The target is a STAS domain-containing protein with this sequence: MLRITVDENPETVVIKLEGRVAGPWAVELGRLWEEKAPVVAKKKLAIDLRETTFADAGGMRVLKTIYSQTGAALLTGTPWTEYLAEEVARKNEQQTELEG

The starting minibinder is: MSEEEKKKIKESLERVEKQVKAIKAGAYTEEYEKNDMKSFAAKFSYWLGRRIIRKTGDKELLRELDKLYKKWKETGELKYVEEIIELLKKRLQ

All structures here, and all gains, losses and ties in binding, are computed rather than measured.

## Design 1

The first substitutions are E33K+D36N+F40Y, all on binder helix 2. Initially, Glu33 forms a salt bridge with target Arg20, Asp36 lies against the like-charged target Asp56, and Phe40 contacts target Phe54, Trp80, Tyr83 and Leu84. The predicted verdict is destabilizing for binding, so the starting sequence remains the working design.

Lys33 and Asn36 find no steady partners, and Tyr40 keeps only target Phe54 and Trp80. The binder shifts, and helix 1 loses packing against target Pro79 and Trp80. The added hydroxyl may suit this hydrophobic patch poorly, though its effect is not isolated.

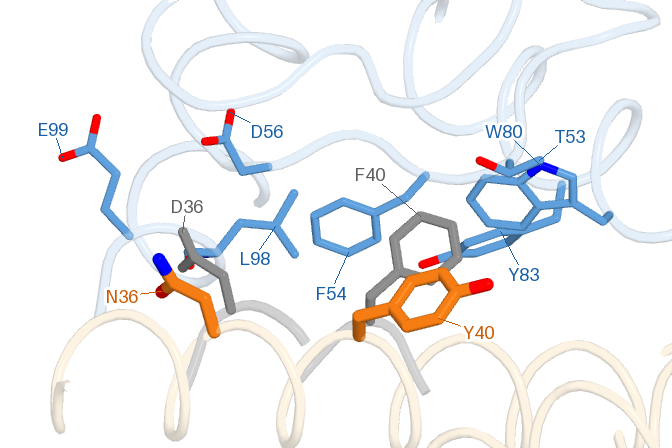
F40Y and D36N near target Phe54, Asp56, Trp80 and Tyr83, with old side chains gray, new ones orange and target residues blue. Here and below, any dashes link polar atoms that lie close in one sampled model; some don't hold up in repeat predictions, and the text doesn't count them.

## Design 2

R15A+M37V+R51E changes binder Arg15, which rests on target Trp80, Met37, which rests on target Phe54, and Arg51, which pairs with target Glu82. Against the working design, it is predicted to lose heavily on binding.

No reliable bound arrangement emerges. Glu51 plausibly turns an attraction into a repulsion, while the two shorter side chains offer less packing surface.

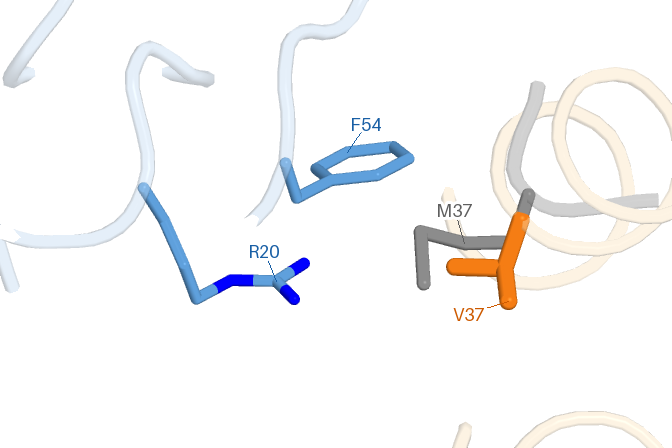
M37V beside target Arg20 and Phe54.

## Design 3

In K8R+Q19S+D36L, the outgoing binder residues are Lys8, against target Pro79, Gln19, grazing target Phe54 and Trp80, and Asp36, beside target Asp56. With these substitutions, the modelled interaction is badly undermined.

The binder cannot be placed with confidence, so the cause is unclear. Removing a like-charge pairing sounds helpful, but any benefit is hidden in this combination.

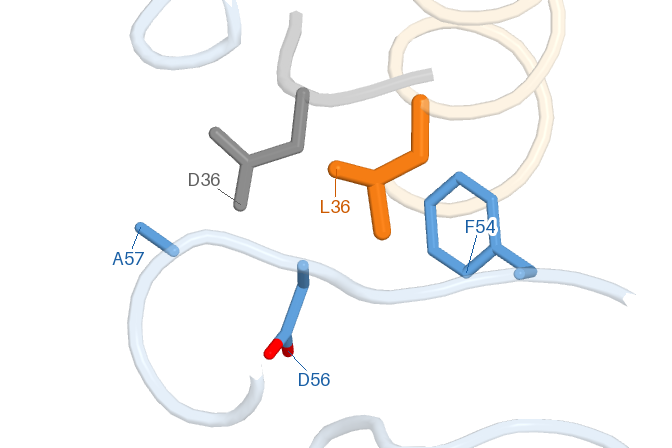
D36L with target Phe54, Asp56 and Ala57.

## Design 4

E33R+Y46M+Y69A replaces the binder's partner for target Arg20 and two tyrosines that have no steady target contact. Predicted affinity is roughly retained, and the working design stays as it is.

Met46 now lies against target Leu98, which Ala69 just brushes. The salt bridge disappears, as does packing by binder Ser12, Val16 and Asp36. Gains and losses may cancel, and the Glu33 bridge appears dispensable here.

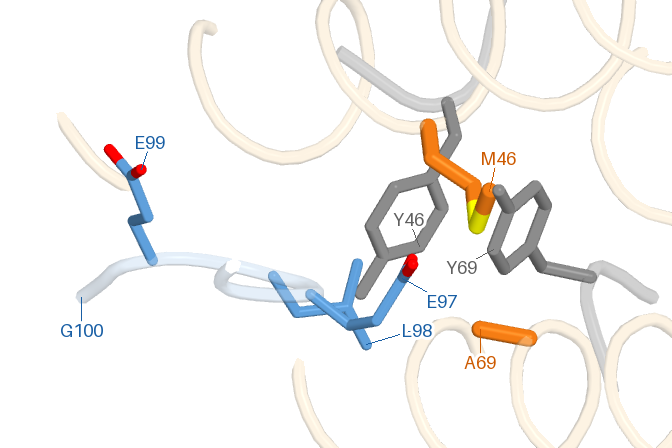
Y46M and Y69A near target Glu97, Leu98, Glu99 and Gly100.

## Design 5

Next is E33W+M37Q+W47L. Binder Glu33 and Met37 meet target Arg20 and Phe54, respectively, while Trp47 spans target Pro79, Glu82, Tyr83 and Glu86, hydrogen bonding to the last. Relative to the working design, computed affinity decreases sharply.

There is no dependable complex to inspect. Leucine probably cannot cover the surface that a broad aromatic ring does, although the other substitutions may contribute.

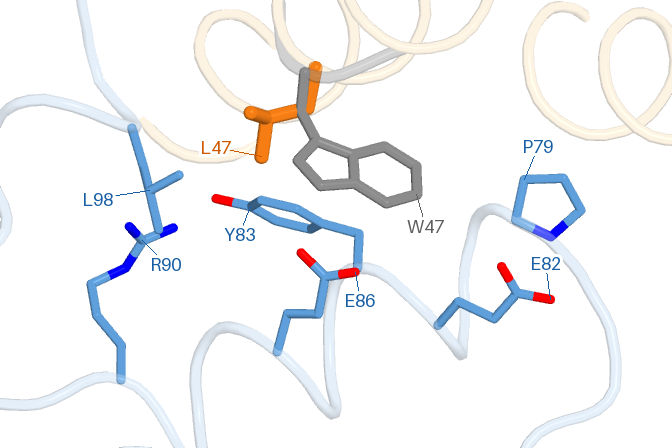
W47L overlaid on the working design's pose, near target Pro79, Glu82, Tyr83 and Glu86.

## Design 6

V16Y+W47N+L48W again replaces the binder's well-connected Trp47, along with Val16, which contacts target Trp80, and Leu48, which skims target Pro79. The complex is expected to be much looser than with the working design.

Its geometry is uncertain. Small, polar Asn47 likely gives up packing, and the two new rings may crowd their neighbours.

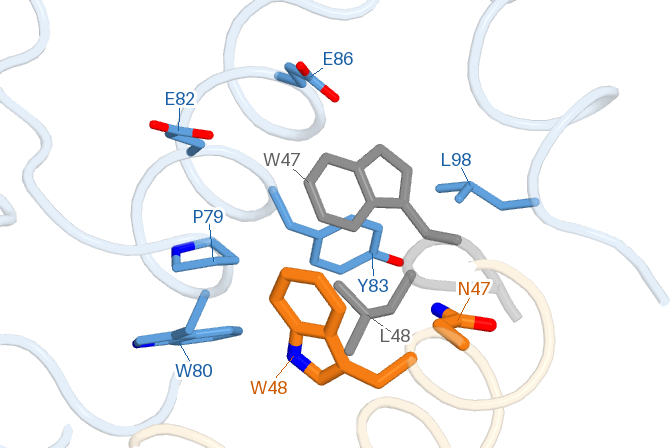
W47N and L48W with target Pro79, Trp80, Glu82, Tyr83 and Glu86.

## Design 7

R15A+F44A+Y46D trims binder Arg15, on target Trp80, and Phe44, on target Pro79, Trp80 and Tyr83. Binder Tyr46 has no steady partner. The computed verdict is strongly destabilizing for binding.

No convincing binding mode is found. The two alanines would strip away much of the cover around target Trp80, a plausible reason for the loss.

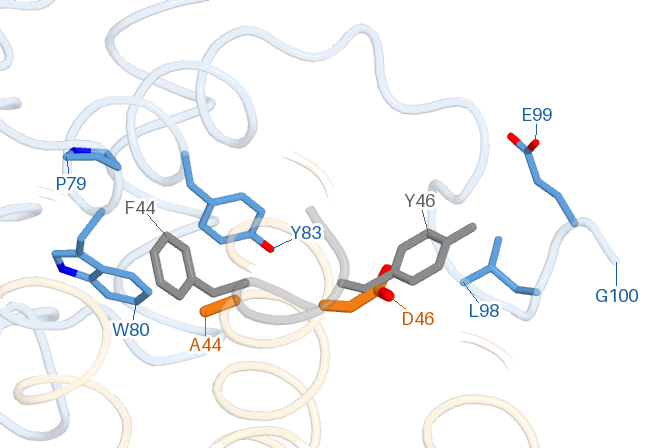
F44A and Y46D near target Pro79, Trp80, Tyr83 and Leu98.

## Design 8

K43R+W47F+R51L runs along one face of binder helix 2. Lys43 only grazes target Tyr83, Trp47 covers target Pro79, Glu82, Tyr83 and Glu86, and Arg51 pairs with target Glu82. The set is predicted to win on binding and becomes the working design.

In a shifted pose, Arg43 lies on target Tyr83 and forms a salt bridge with target Glu87. Phe47 lacks the old hydrogen bond but keeps the packing, except at target Pro79, which Leu51 now covers. Binder Arg54 gains a bridge to target Glu86, and the like-charge pairing at binder Asp36 eases, though Ser12 and Val16 lose packing. Better charge matching with the target's acidic helix may explain the joint gain.

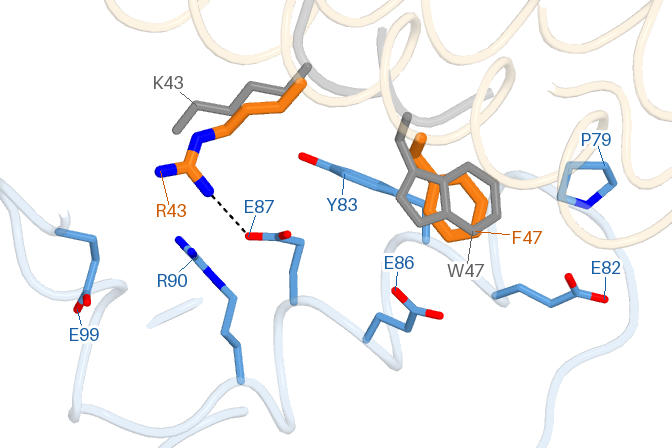
W47F and K43R with target Glu82, Tyr83, Glu86 and Glu87.

## Design 9

S12A+V16L+M37E alters binder Ser12, now only brushing target Pro79 and Trp80, Val16, now without steady contact, and Met37, on target Phe54. The predicted interaction is severely weakened.

The model settles on no trustworthy placement. Losing the serine hydroxyl or adding a charge could matter in this setting, but no single substitution can be blamed.

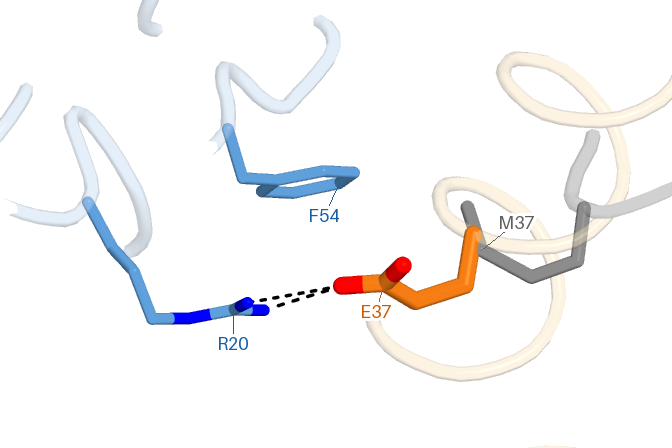
M37E beside target Arg20 and Phe54.

## Design 10

R43N+L51R+K73R replaces binder Arg43, which engages target Tyr83 and Glu87, Leu51, on target Pro79, and Lys73, which has no steady partner. Predicted affinity is greatly diminished versus the working design.

The new contacts cannot be read reliably. Asparagine is short and neutral, so losing the Glu87 salt bridge is a reasonable suspect.

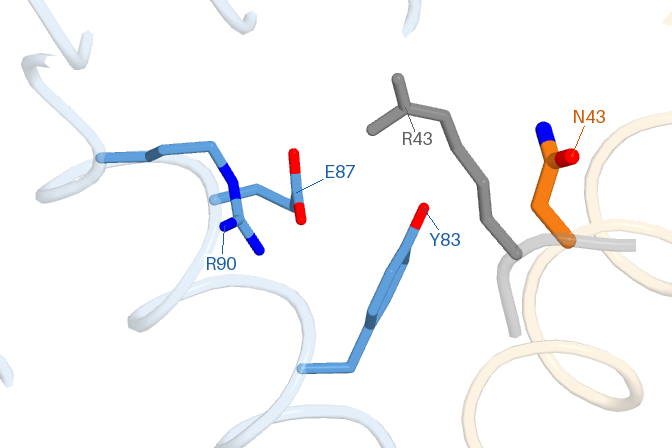
R43N with target Tyr83, Glu87 and Arg90.

## Design 11

R43H+F47W+K73R revisits binder Arg43 and Lys73 and restores tryptophan where Phe47 meets target Glu82, Tyr83 and Glu86. Computed affinity falls far below that of the working design.

Trp47 recovers its original contacts, hydrogen bond included. His43 turns to target Leu98, packing there and bonding to its backbone, while Arg73 grazes target Gly100. Binder Met37 gains contact with target Arg20, and Arg15 loses a hydrogen bond to target Thr53. The new contacts apparently cannot replace the hold of Arg43 on target Tyr83 and Glu87.

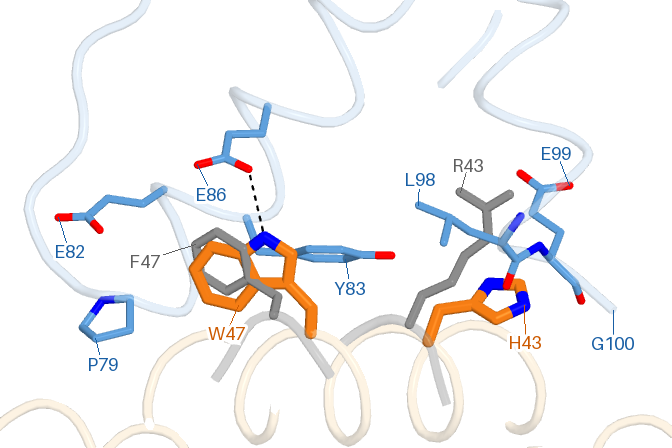
F47W and R43H near target Pro79, Tyr83, Glu86 and Leu98.

## Design 12

I9V+F40S+R43E changes binder Ile9, lightly touching target Pro79, Phe40, on target Trp80 and Tyr83, and Arg43, paired with target Glu87. The complex is predicted to be far looser than with the working design.

No clear docking results. Serine likely leaves a hydrophobic gap, and Glu43 would face a negative charge on the target.

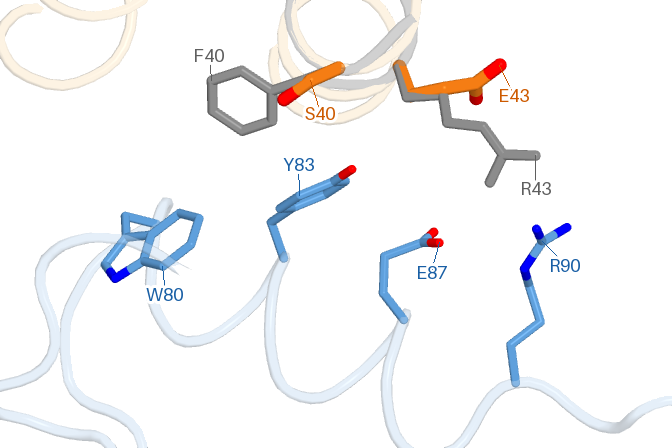
R43E and F40S overlaid on the working design's pose, with target Trp80, Tyr83, Glu87 and Arg90.

## Design 13

In K8A+V16L+K34L, only binder Lys8 starts with a steady contact, on target Pro79. The predicted verdict is stabilizing for binding, and all three substitutions enter the working design.

Ala8 still meets target Pro79, while neither leucine makes steady contact. The binder shifts so that Ser12 nestles against target Pro79 and Trp80 and hydrogen bonds to the Trp80 backbone. In exchange, binder Arg15 loses its bond to target Thr53, Met37 leaves target Phe54, and Phe44 leaves target Pro79. Alanine and leucine favor helices and may help seat helix 1, though the contacts do not settle this. V16L also appears in design 9, so it is evidently tolerated in some combinations.

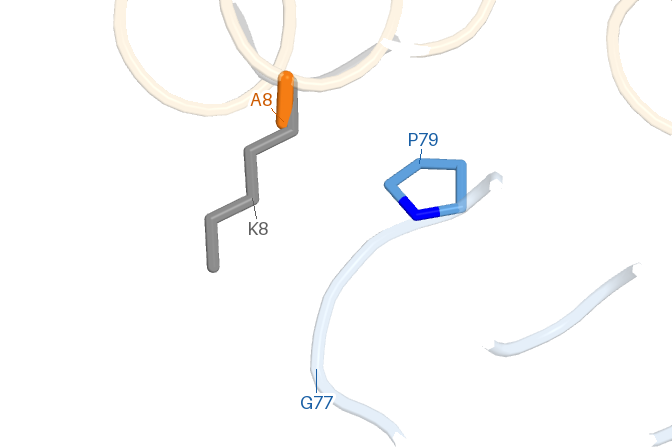
K8A beside target Gly77 and Pro79.

## Design 14

Q19P+F40N+F44L comes next. Binder Gln19 now contacts target Phe54 and bonds to the backbone of target Ala55. Phe40 and Phe44 both cover target Trp80 and Tyr83, with Phe40 also reaching target Met60 and Glu87. Against the working design, the set is expected to lose by a wide margin.

The binding geometry is unresolved. Proline may distort helix 1, and asparagine is probably a poor replacement for the ring at position 40.

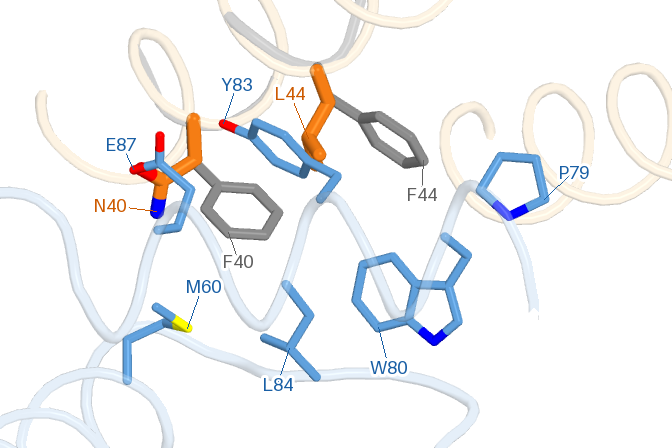
F40N and F44L overlaid on the working design's pose, near target Met60, Trp80, Tyr83 and Glu87.

## Design 15

M37E+F44L+L62K replaces binder Met37, now against target Asp56 and Ala57, Phe44, on target Trp80 and Tyr83, and Leu62, on helix 3 with no steady target contact. The modelled interaction is reinforced, and this becomes the working design.

Glu37 forms a salt bridge with target Arg20 and lies on target Phe54. Leu44 keeps both aromatic partners, though not the old backbone hydrogen bond to target Tyr83. As the pose shifts, binder Phe40 regains target Phe54, Asp36 returns beside target Asp56, and Ser12 and Gln19 lose packing. The new charge pair may drive the gain. M37E and F44L each appear in an earlier losing set, so a poor combination need not condemn its members.

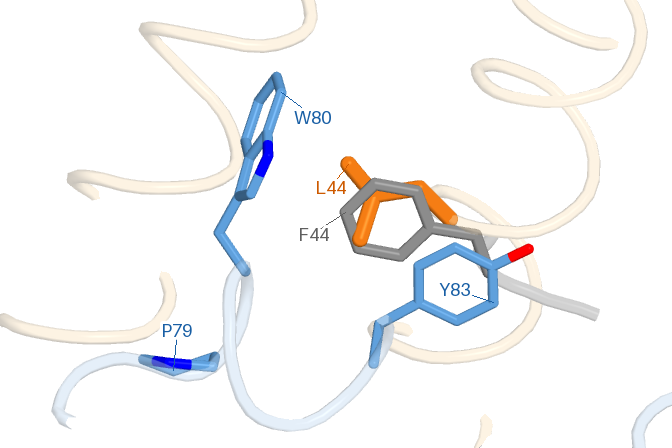
F44L with target Pro79, Trp80 and Tyr83.

## Design 16

R15Y+R43W+L44F puts in three aromatic rings. Binder Arg15 lies on target Thr53 and Trp80, Arg43 engages target Tyr83 and Glu87 near the like-charged Arg90, and Leu44 contacts target Trp80 and Tyr83. Predicted affinity is much diminished versus the working design.

No credible complex is obtained. Phe44 is tolerated in earlier designs, so suspicion falls more on the lost salt bridge or the combined bulk.

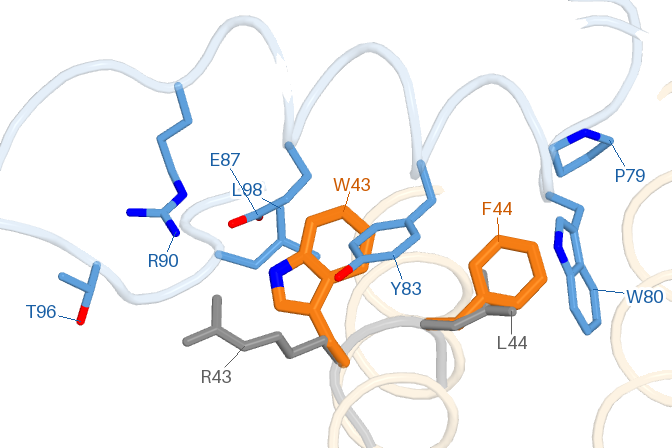
R43W and L44F overlaid on the working design's pose, near target Trp80, Tyr83, Glu87 and Arg90.

## What the predictions favor

Design 15 is the best overall, with a confidently modelled interface and far better predicted binding than the start. It carries K8A+V16L+K34L+M37E+K43R+F44L+W47F+R51L+L62K.

Its sequence is: MSEEEKKAIKESLERLEKQVKAIKAGAYTEEYELNDEKSFAARLSYFLGRLIIRKTGDKELKRELDKLYKKWKETGELKYVEEIIELLKKRLQ

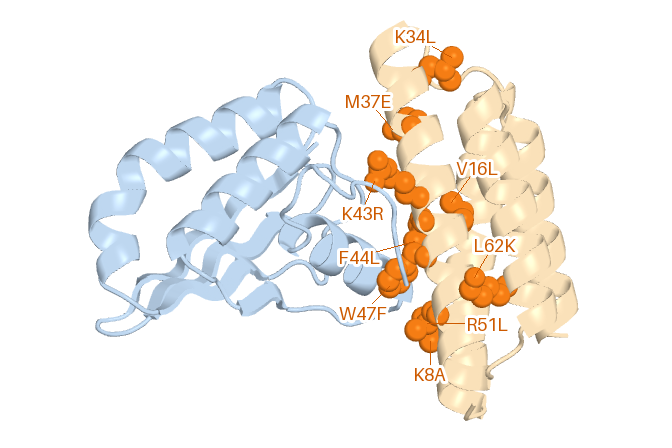
The final complex, with the target pale blue, the binder pale orange and side chains that differ from the start as orange spheres.

The predictions favor a hydrophobic face over target Pro79, Trp80 and Tyr83. On binder helix 2, that means phenylalanine at 40, leucine or phenylalanine at 44, an aromatic ring at 47, and leucines at 48 and 51. Helix 1 completes the cover with Ala8, Arg15 and Leu16, while Ser12 hydrogen bonds to the target backbone.

Around this patch they favor complementary charges, especially binder Arg43 with target Glu87, along with Glu37 facing target Arg20. Binder Tyr46, Arg50 and Lys73 also meet the target's C-terminal tail, though their value is less clear.

Because substitutions come in threes, rules for single positions remain inferences. Still, the predictions argue against polar replacements at binder position 40, alanine at 44, nonaromatic residues at 47, and giving up Arg15 or Arg43.